The target is a DUF6894 domain-containing protein from an unclassified Mesorhizobium.

Target sequence: MPRFFFDFADAGATYPDTEGTELPNVEAAKAEAATALAEIVRDRSRDGIYRELVVTVRSEIGEILLQVVARFEIATVPANTAPAPGRT

Starting minibinder: MSEKEEQIEKLEKAIRYYNKGMVQIAIQLMINLFPDESGGYVLDTSSMSPEDRKAFELARNDPEEYFSSEEGKGQFKKNAEKLLEYAKQ

Modelled complex:
Amino acid sequence: MPRFFFDFADAGATYPDTEGTELPNVEAAKAEAATALAEIVRDRSRDGIYRELVVTVRSEIGEILLQVVARFEIATVPANTAPAPGRT
Amino acid sequence: MSEKEEQIEKLEKAIRYYNKGMVQIAIQLMINLFPDESGGYVLDTSSMSPEDRKAFELARNDPEEYFSSEEGKGQFKKNAEKLLEYAKQ
């Protein structure tokens, strides 16, 4: 089976995967990366701070195949209703 | 679900990703158990052996450095399983 590498990044800090994981294909690697990122987001969403979390899937030869990105924030809505941003 | 039960679930999740070979993901999940200032990971250390208590305090002081080191990666499963044993007491 091909081996894939799952690098992680959070707010400029990067954590390369030096071990790798054998998976049958890129579609499997994409699914694992997406599931893993969702688990990390769940654990890190409790403080409500804006985060951009990235899992980068690399091949055995070091080629970047895809990236899974999660952006999370909790926005406080003002007491009076404001128009939705970005509609104009 | 109690806070202790949630911590046990998170430890078990980290071990599952480690066993899959997704070691960096497992480390990131483990680090989430050790927040810098809030009442996150609550564990009674009084029952720990002196060696285990020292290791736990090192992890609590700087979890990113502790779990990301080459030795910490090699001991990851052993350390996580010990934390599970203590958390279930």

All structures and outcomes here are computed predictions, not laboratory measurements.

## Step 1: Glu9 and Tyr17

With tryptophan in place of Glu9 and asparagine in place of Tyr17, the binder is predicted to bind far less tightly. In its first helix, Glu9 forms a salt bridge with target Arg42, while Tyr17 rests against target Ala36 and Glu39. The variant cannot be placed reliably, but losing both a charge pair and a broad ring is a plausible cause. The starting design remains the incumbent, the best so far.

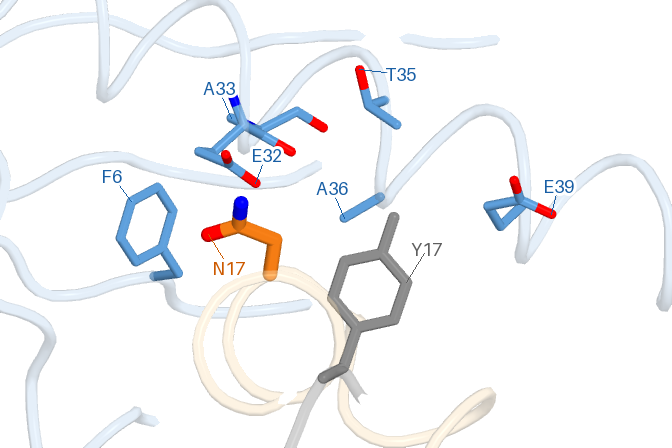
Asparagine (new, orange) in place of Tyr17 (old, gray), overlaid on the incumbent's pose, with target residues including Ala36 and Glu39 in blue. Only one of the repeated predictions is pictured each time, with dashes for its possible hydrogen bonds; some don't hold up in repeat predictions, and the text doesn't count them.

## Step 2: Lys10 and Lys20

Introducing arginine in place of Lys10 and histidine in place of Lys20 lowers the binder's predicted affinity. Arg10 adds a salt bridge to target Asp43 but sits near the target's positive Arg46. Histidine, shorter than lysine and mostly uncharged, loses the bridge to target Glu32. Either swap could be responsible, and neither is kept.

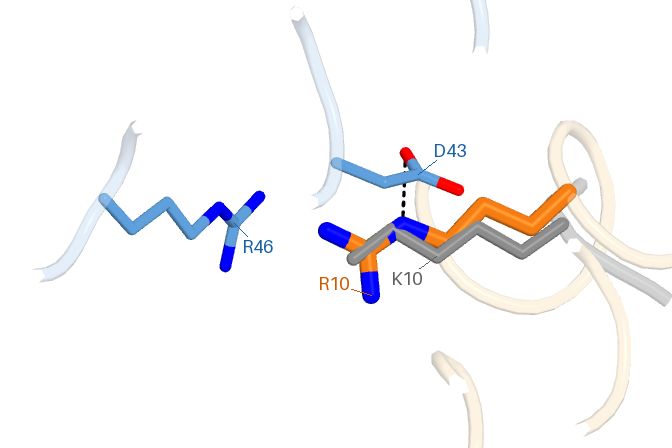
Arginine in place of Lys10, with target Asp43 and Arg46.

## Step 3: Lys13

Modeling suggests that, with arginine in place of Lys13, the binder gains affinity. Both side chains reach from the first helix to bridge target Glu39 and Asp43, close to target Arg42. The unchanged contacts do not explain the gain, though arginine's broad charged group may span two carboxylates more comfortably. This variant becomes the incumbent.

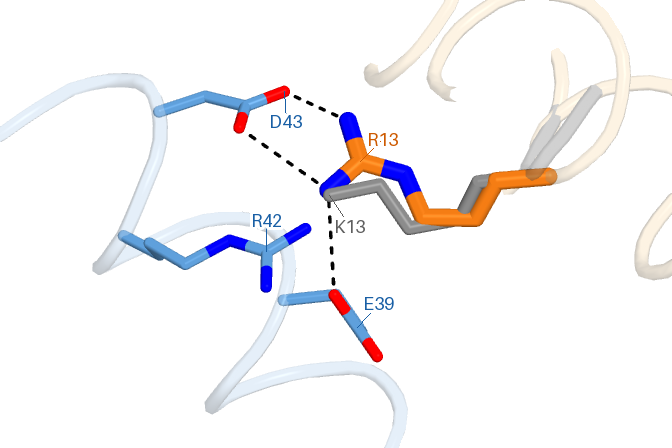
Arginine in place of Lys13, with target Glu39, Arg42 and Asp43.

## Step 4: Leu58

The affinity of the variant with glutamate in place of Leu58 is estimated to be close to the incumbent's. Neither residue, in the binder's third helix, keeps in contact with the target, which probably explains why trading a hydrophobic group for a charge matters so little. Leu58 stays.

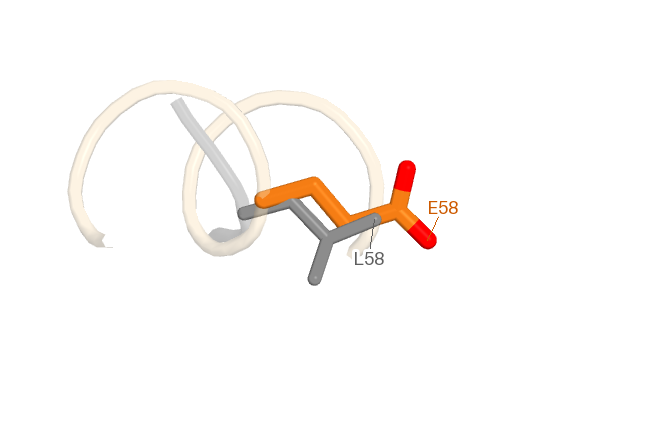
Glutamate in place of Leu58, with no target residue near enough to show.

## Step 5: Glu64

With asparagine in place of Glu64, the binder is predicted to bind about as tightly. This fourth-helix position loses its hydrogen bond to target Tyr15 but still leans on that residue. Binder Gln24 gains a hydrogen bond to the backbone of target Pro16, perhaps compensating. The incumbent stands.

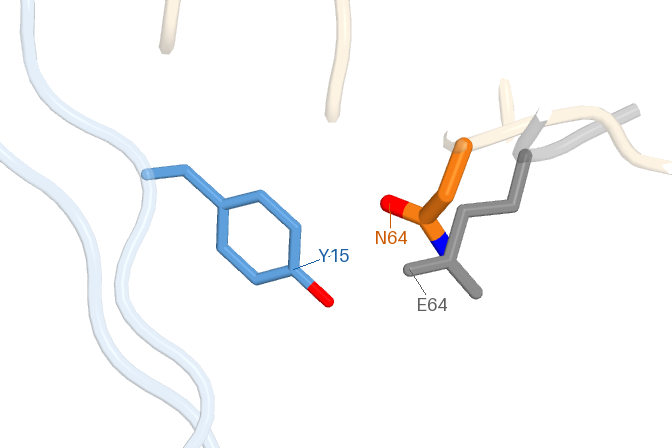
Asparagine in place of Glu64, with target Tyr15.

## Step 6: Lys4 and Lys10

Introducing arginine in place of Lys4 and glutamine in place of Lys10 sharply lowers the binder's predicted affinity. Position 4 has no lasting target contact either way. In this incumbent, Lys10 bridges target Asp43, whereas neutral glutamine offers only a hydrogen bond. The lost charge is the likelier cause, despite a new bridge from binder Lys73 to target Glu19, but this step cannot separate the swaps. Both are dropped.

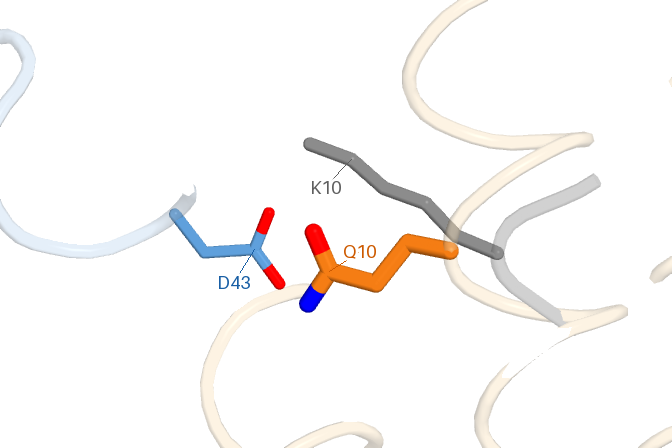
Glutamine in place of Lys10, with target Asp43.

## Step 7: Glu6 and Arg13

Modeling suggests that, with glutamine in place of Glu6 and lysine in place of Arg13, the binder loses affinity. Gln6 gives up the salt bridge to target Arg46. Lys13 bridges target Glu39 but not Asp43, which also loses a hydrogen bond from binder Asn32. Undoing step 3 probably accounts for some of the loss. The incumbent is retained.

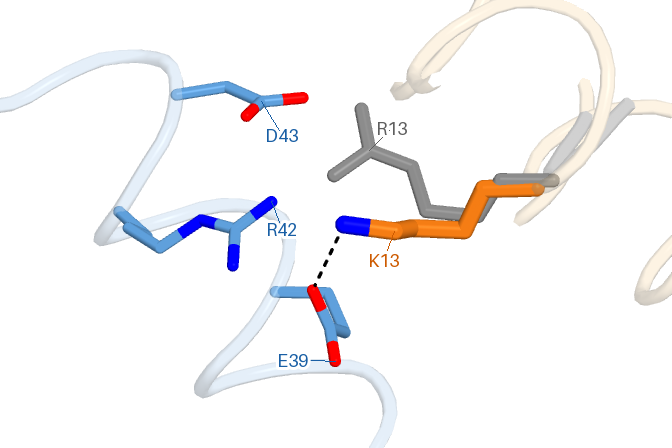
Lysine in place of Arg13, with target Glu39, Arg42 and Asp43.

## Step 8: Asn32

The affinity of the variant with aspartate in place of Asn32 is estimated to be near the incumbent's. Asn32, in the binder's second helix, hydrogen-bonds to target Asp43 and Arg44. Aspartate bridges Arg44 but puts a negative charge beside Asp43, so attraction and repulsion may offset each other here. Binder Gln24 gains its bond to target Pro16, while binder Gln28 loses a backbone hydrogen bond with Arg44. The swap is not adopted.

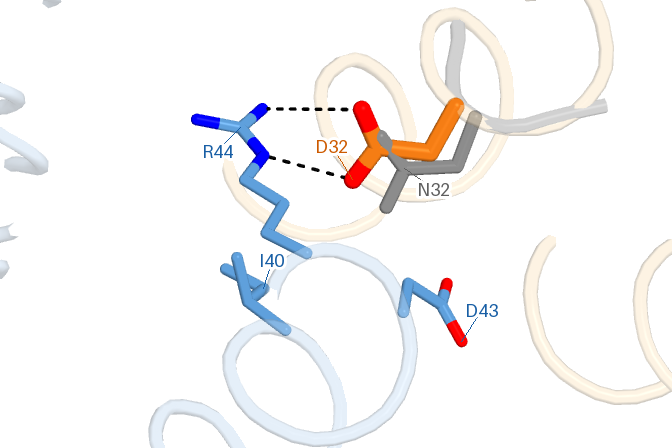
Aspartate in place of Asn32, with target Ile40, Asp43 and Arg44.

## Step 9: Glu6 and Leu29

With tryptophan in place of Glu6 and serine in place of Leu29, the binder is predicted to bind less tightly. Tryptophan lies against target Arg42 and Arg46 but cannot replace the salt bridge. Leu29, in the second helix, nestles against target Glu39 and Ile40, while small, polar serine only grazes the target. New polar contacts from binder Arg16 and Tyr17 to Glu39 seem insufficient to compensate. Neither swap is kept.

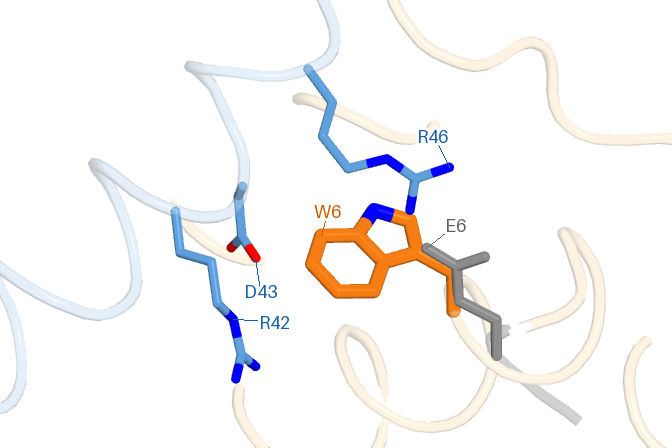
Tryptophan in place of Glu6, with target Arg42, Asp43 and Arg46.

## Step 10: Gly21 and Leu29

Introducing serine in place of Gly21 and lysine in place of Leu29 greatly lowers the binder's predicted affinity. Gly21, in the loop between the first two helices, skims target Glu19, Gly20 and Thr21. No dependable pose emerges, so explanations are tentative: serine may crowd or strain the turn, and lysine would put a charge beside the target's hydrophobic Ile40. The incumbent stays.

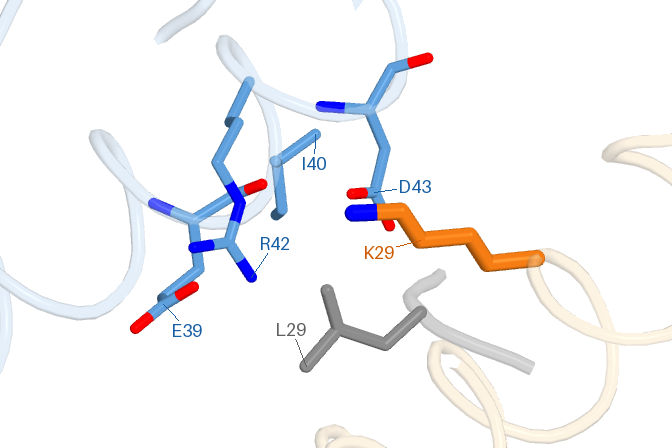
Lysine in place of Leu29, overlaid on the incumbent's pose, with target Glu39, Ile40, Arg42 and Asp43.

## Step 11: Glu64

Modeling suggests that, with tyrosine in place of Glu64, the binder loses affinity. Tyrosine touches target Tyr15 without glutamate's hydrogen bond, and binder Gln28 loses its backbone bond with target Arg44. Those losses are tolerated separately in steps 5 and 8, so the contacts give no clean explanation, although the ring's bulk may matter. The swap is discarded.

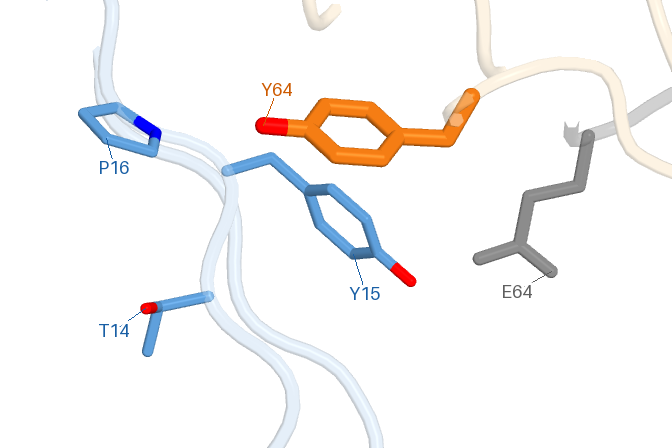
Tyrosine in place of Glu64, with target Thr14, Tyr15 and Pro16.

## Step 12: Arg13 and Leu29

The affinity of the variant with glutamate in place of Arg13 and glycine in place of Leu29 is estimated to be far below the incumbent's. Its placement is uncertain. Judging from the old contacts, glutamate would face the target's acidic Glu39 and Asp43, while glycine would uncover target Ile40 and might loosen the binder's helix. Neither swap goes forward.

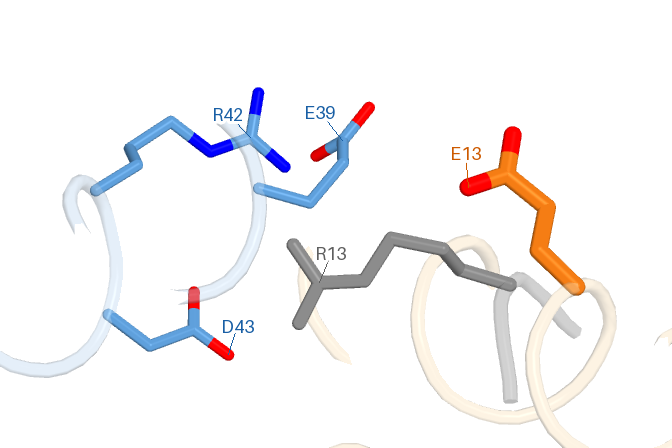
Glutamate in place of Arg13, overlaid on the incumbent's pose, with target Glu39, Arg42 and Asp43.

## Step 13: Gly21 and Met22

With histidine in place of Gly21 and tyrosine in place of Met22, the binder is predicted to bind much less tightly. Flexible Met22 fits against target Phe6 and Glu32. Two rigid rings may be too much for this closely fitted loop, though there is no trustworthy pose to confirm it. The incumbent holds.

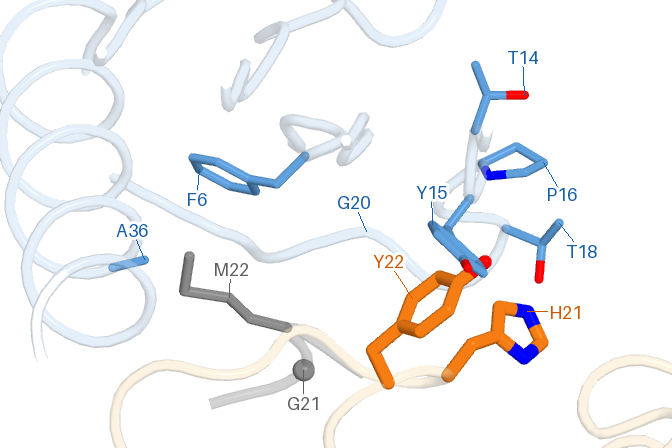
Histidine in place of Gly21 and tyrosine in place of Met22, overlaid on the incumbent's pose, with target residues including Phe6, Gly20 and Ala36.

## Step 14: Gln7

Introducing serine in place of Gln7 leaves the binder's predicted affinity about the same. Although the first helix supplies much of the interface, neither side chain here engages the target steadily. Being on a binding helix does not by itself make a residue important. Gln7 is retained.

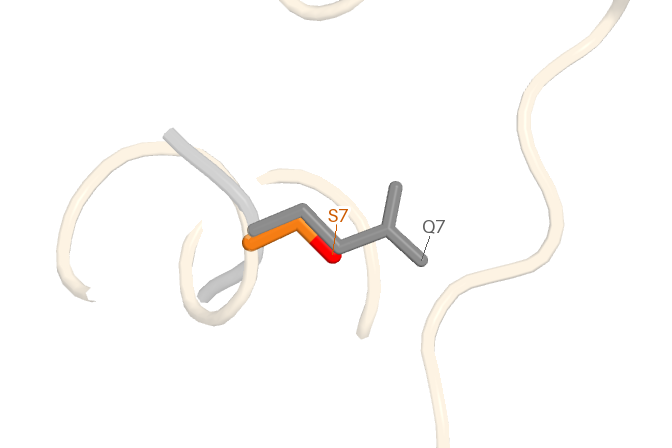
Serine in place of Gln7, with no target residue near enough to show.

## Step 15: Glu6 and Gly21

Modeling suggests that, with tryptophan in place of Glu6 and isoleucine in place of Gly21, the binder loses a great deal of affinity. The variant finds no convincing pose. Tryptophan removes the charge that pairs with target Arg46, and branched isoleucine may not fit where glycine passes the target's loop. Both swaps are rejected.

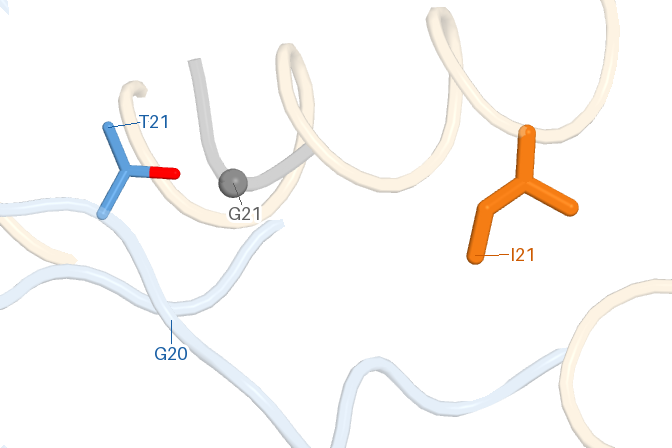
Isoleucine in place of Gly21, overlaid on the incumbent's pose, with target Gly20 and Thr21.

## Step 16: Glu64 and Ser68

The affinity of the variant with asparagine in place of Glu64 and glutamine in place of Ser68 is estimated to be higher than the incumbent's. As in step 5, Asn64 rests on target Tyr15 without a hydrogen bond, and binder Gln24 bonds to the backbone of target Pro16. Since Asn64 alone is neutral, Gln68 or the pairing appears responsible. The contacts do not show how, because position 68 only brushes Tyr15 before and after. Both fourth-helix swaps enter the new incumbent.

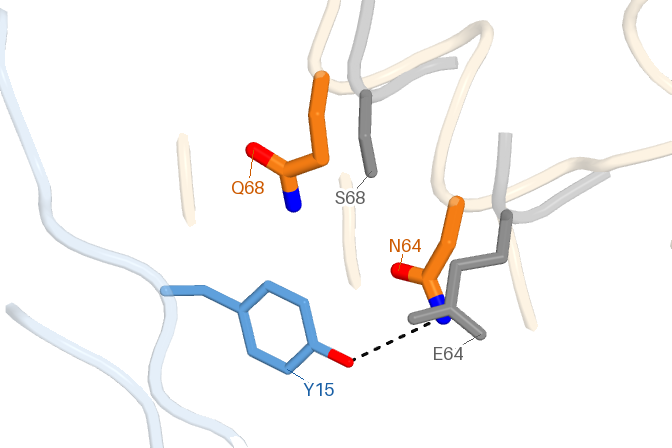
Asparagine in place of Glu64 and glutamine in place of Ser68, with target Tyr15.

## Step 17: Lys4 and Asn32

With arginine in place of Lys4 and aspartate in place of Asn32, the binder is predicted to bind less tightly. Position 4 again stays out of the interface. Asp32 bridges target Arg44 but gives up asparagine's hydrogen bonds and its snug contact with target Asp43, now a like-charged neighbor. The incumbent is unchanged.

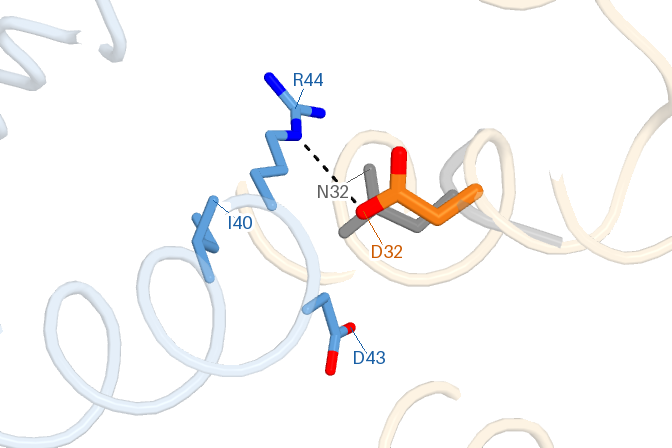
Aspartate in place of Asn32, with target Ile40, Asp43 and Arg44.

## Step 18: Asn32

Introducing only aspartate in place of Asn32 lowers the binder's predicted affinity. The contacts change as in step 17, so Arg4 is not needed to explain that loss. The same swap is neutral in step 8, where it stays packed against target Asp43 and comes with a Gln24 bond that this incumbent already has. Its cost apparently depends on the surrounding design. Asn32 stays.

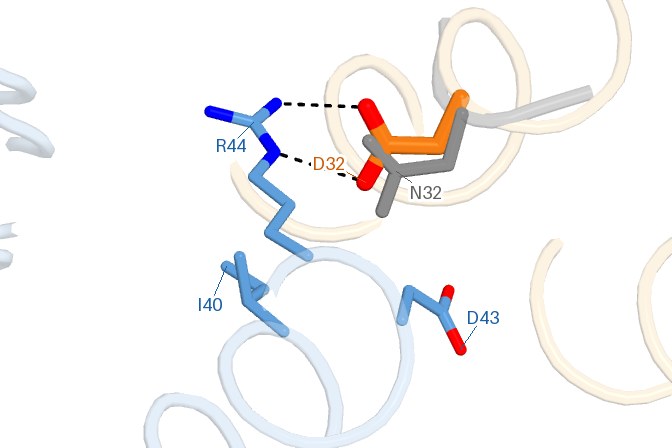
Aspartate in place of Asn32, beside target Ile40, Asp43 and Arg44.

## The resulting design

The best design comes from step 16 and is predicted to bind far more tightly than the start. It carries arginine in place of Lys13, asparagine in place of Glu64 and glutamine in place of Ser68.

Final sequence: MSEKEEQIEKLERAIRYYNKGMVQIAIQLMINLFPDESGGYVLDTSSMSPEDRKAFELARNDPNEYFQSEEGKGQFKKNAEKLLEYAKQ

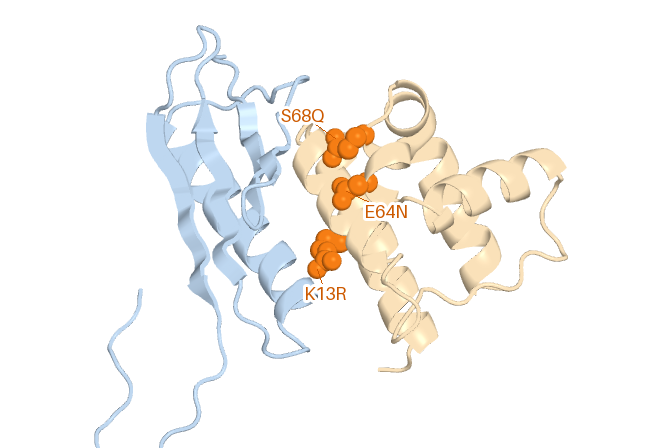
The whole final complex, with the target pale blue, the binder pale orange and the changed side chains as orange spheres.

## What this target wants

The predictions favor a first helix whose charges complement the target's: binder Glu6 and Glu9 opposite target Arg46 and Arg42, binder Lys10 near target Asp43, and binder Lys20 opposite target Glu32. At binder position 13, facing target Glu39 and Asp43, arginine is preferred to lysine, the only gain traced to a single swap.

They also favor keeping the binder's packing residues: Tyr17 and Ile25 on target Ala36, Met22 on target Phe6, and Leu29 on target Ile40, with glycine at position 21 beside the target's loop. Neutral amides serve elsewhere, with binder Gln28 and Asn32 bonding to target Arg44, and binder Gln24 and the Asn64 and Gln68 pair around target Tyr15.

The predictions disfavor tyrosine at binder position 64 and, in the final design, aspartate at 32. They also argue against removing or reversing the first helix's interface charges, shrinking Tyr17, enlarging Gly21 or Met22, and making Leu29 small or charged, though these warnings rest on paired swaps. The swaps tried at binder positions 7 and 58, which lack steady target contacts, offer no predicted benefit.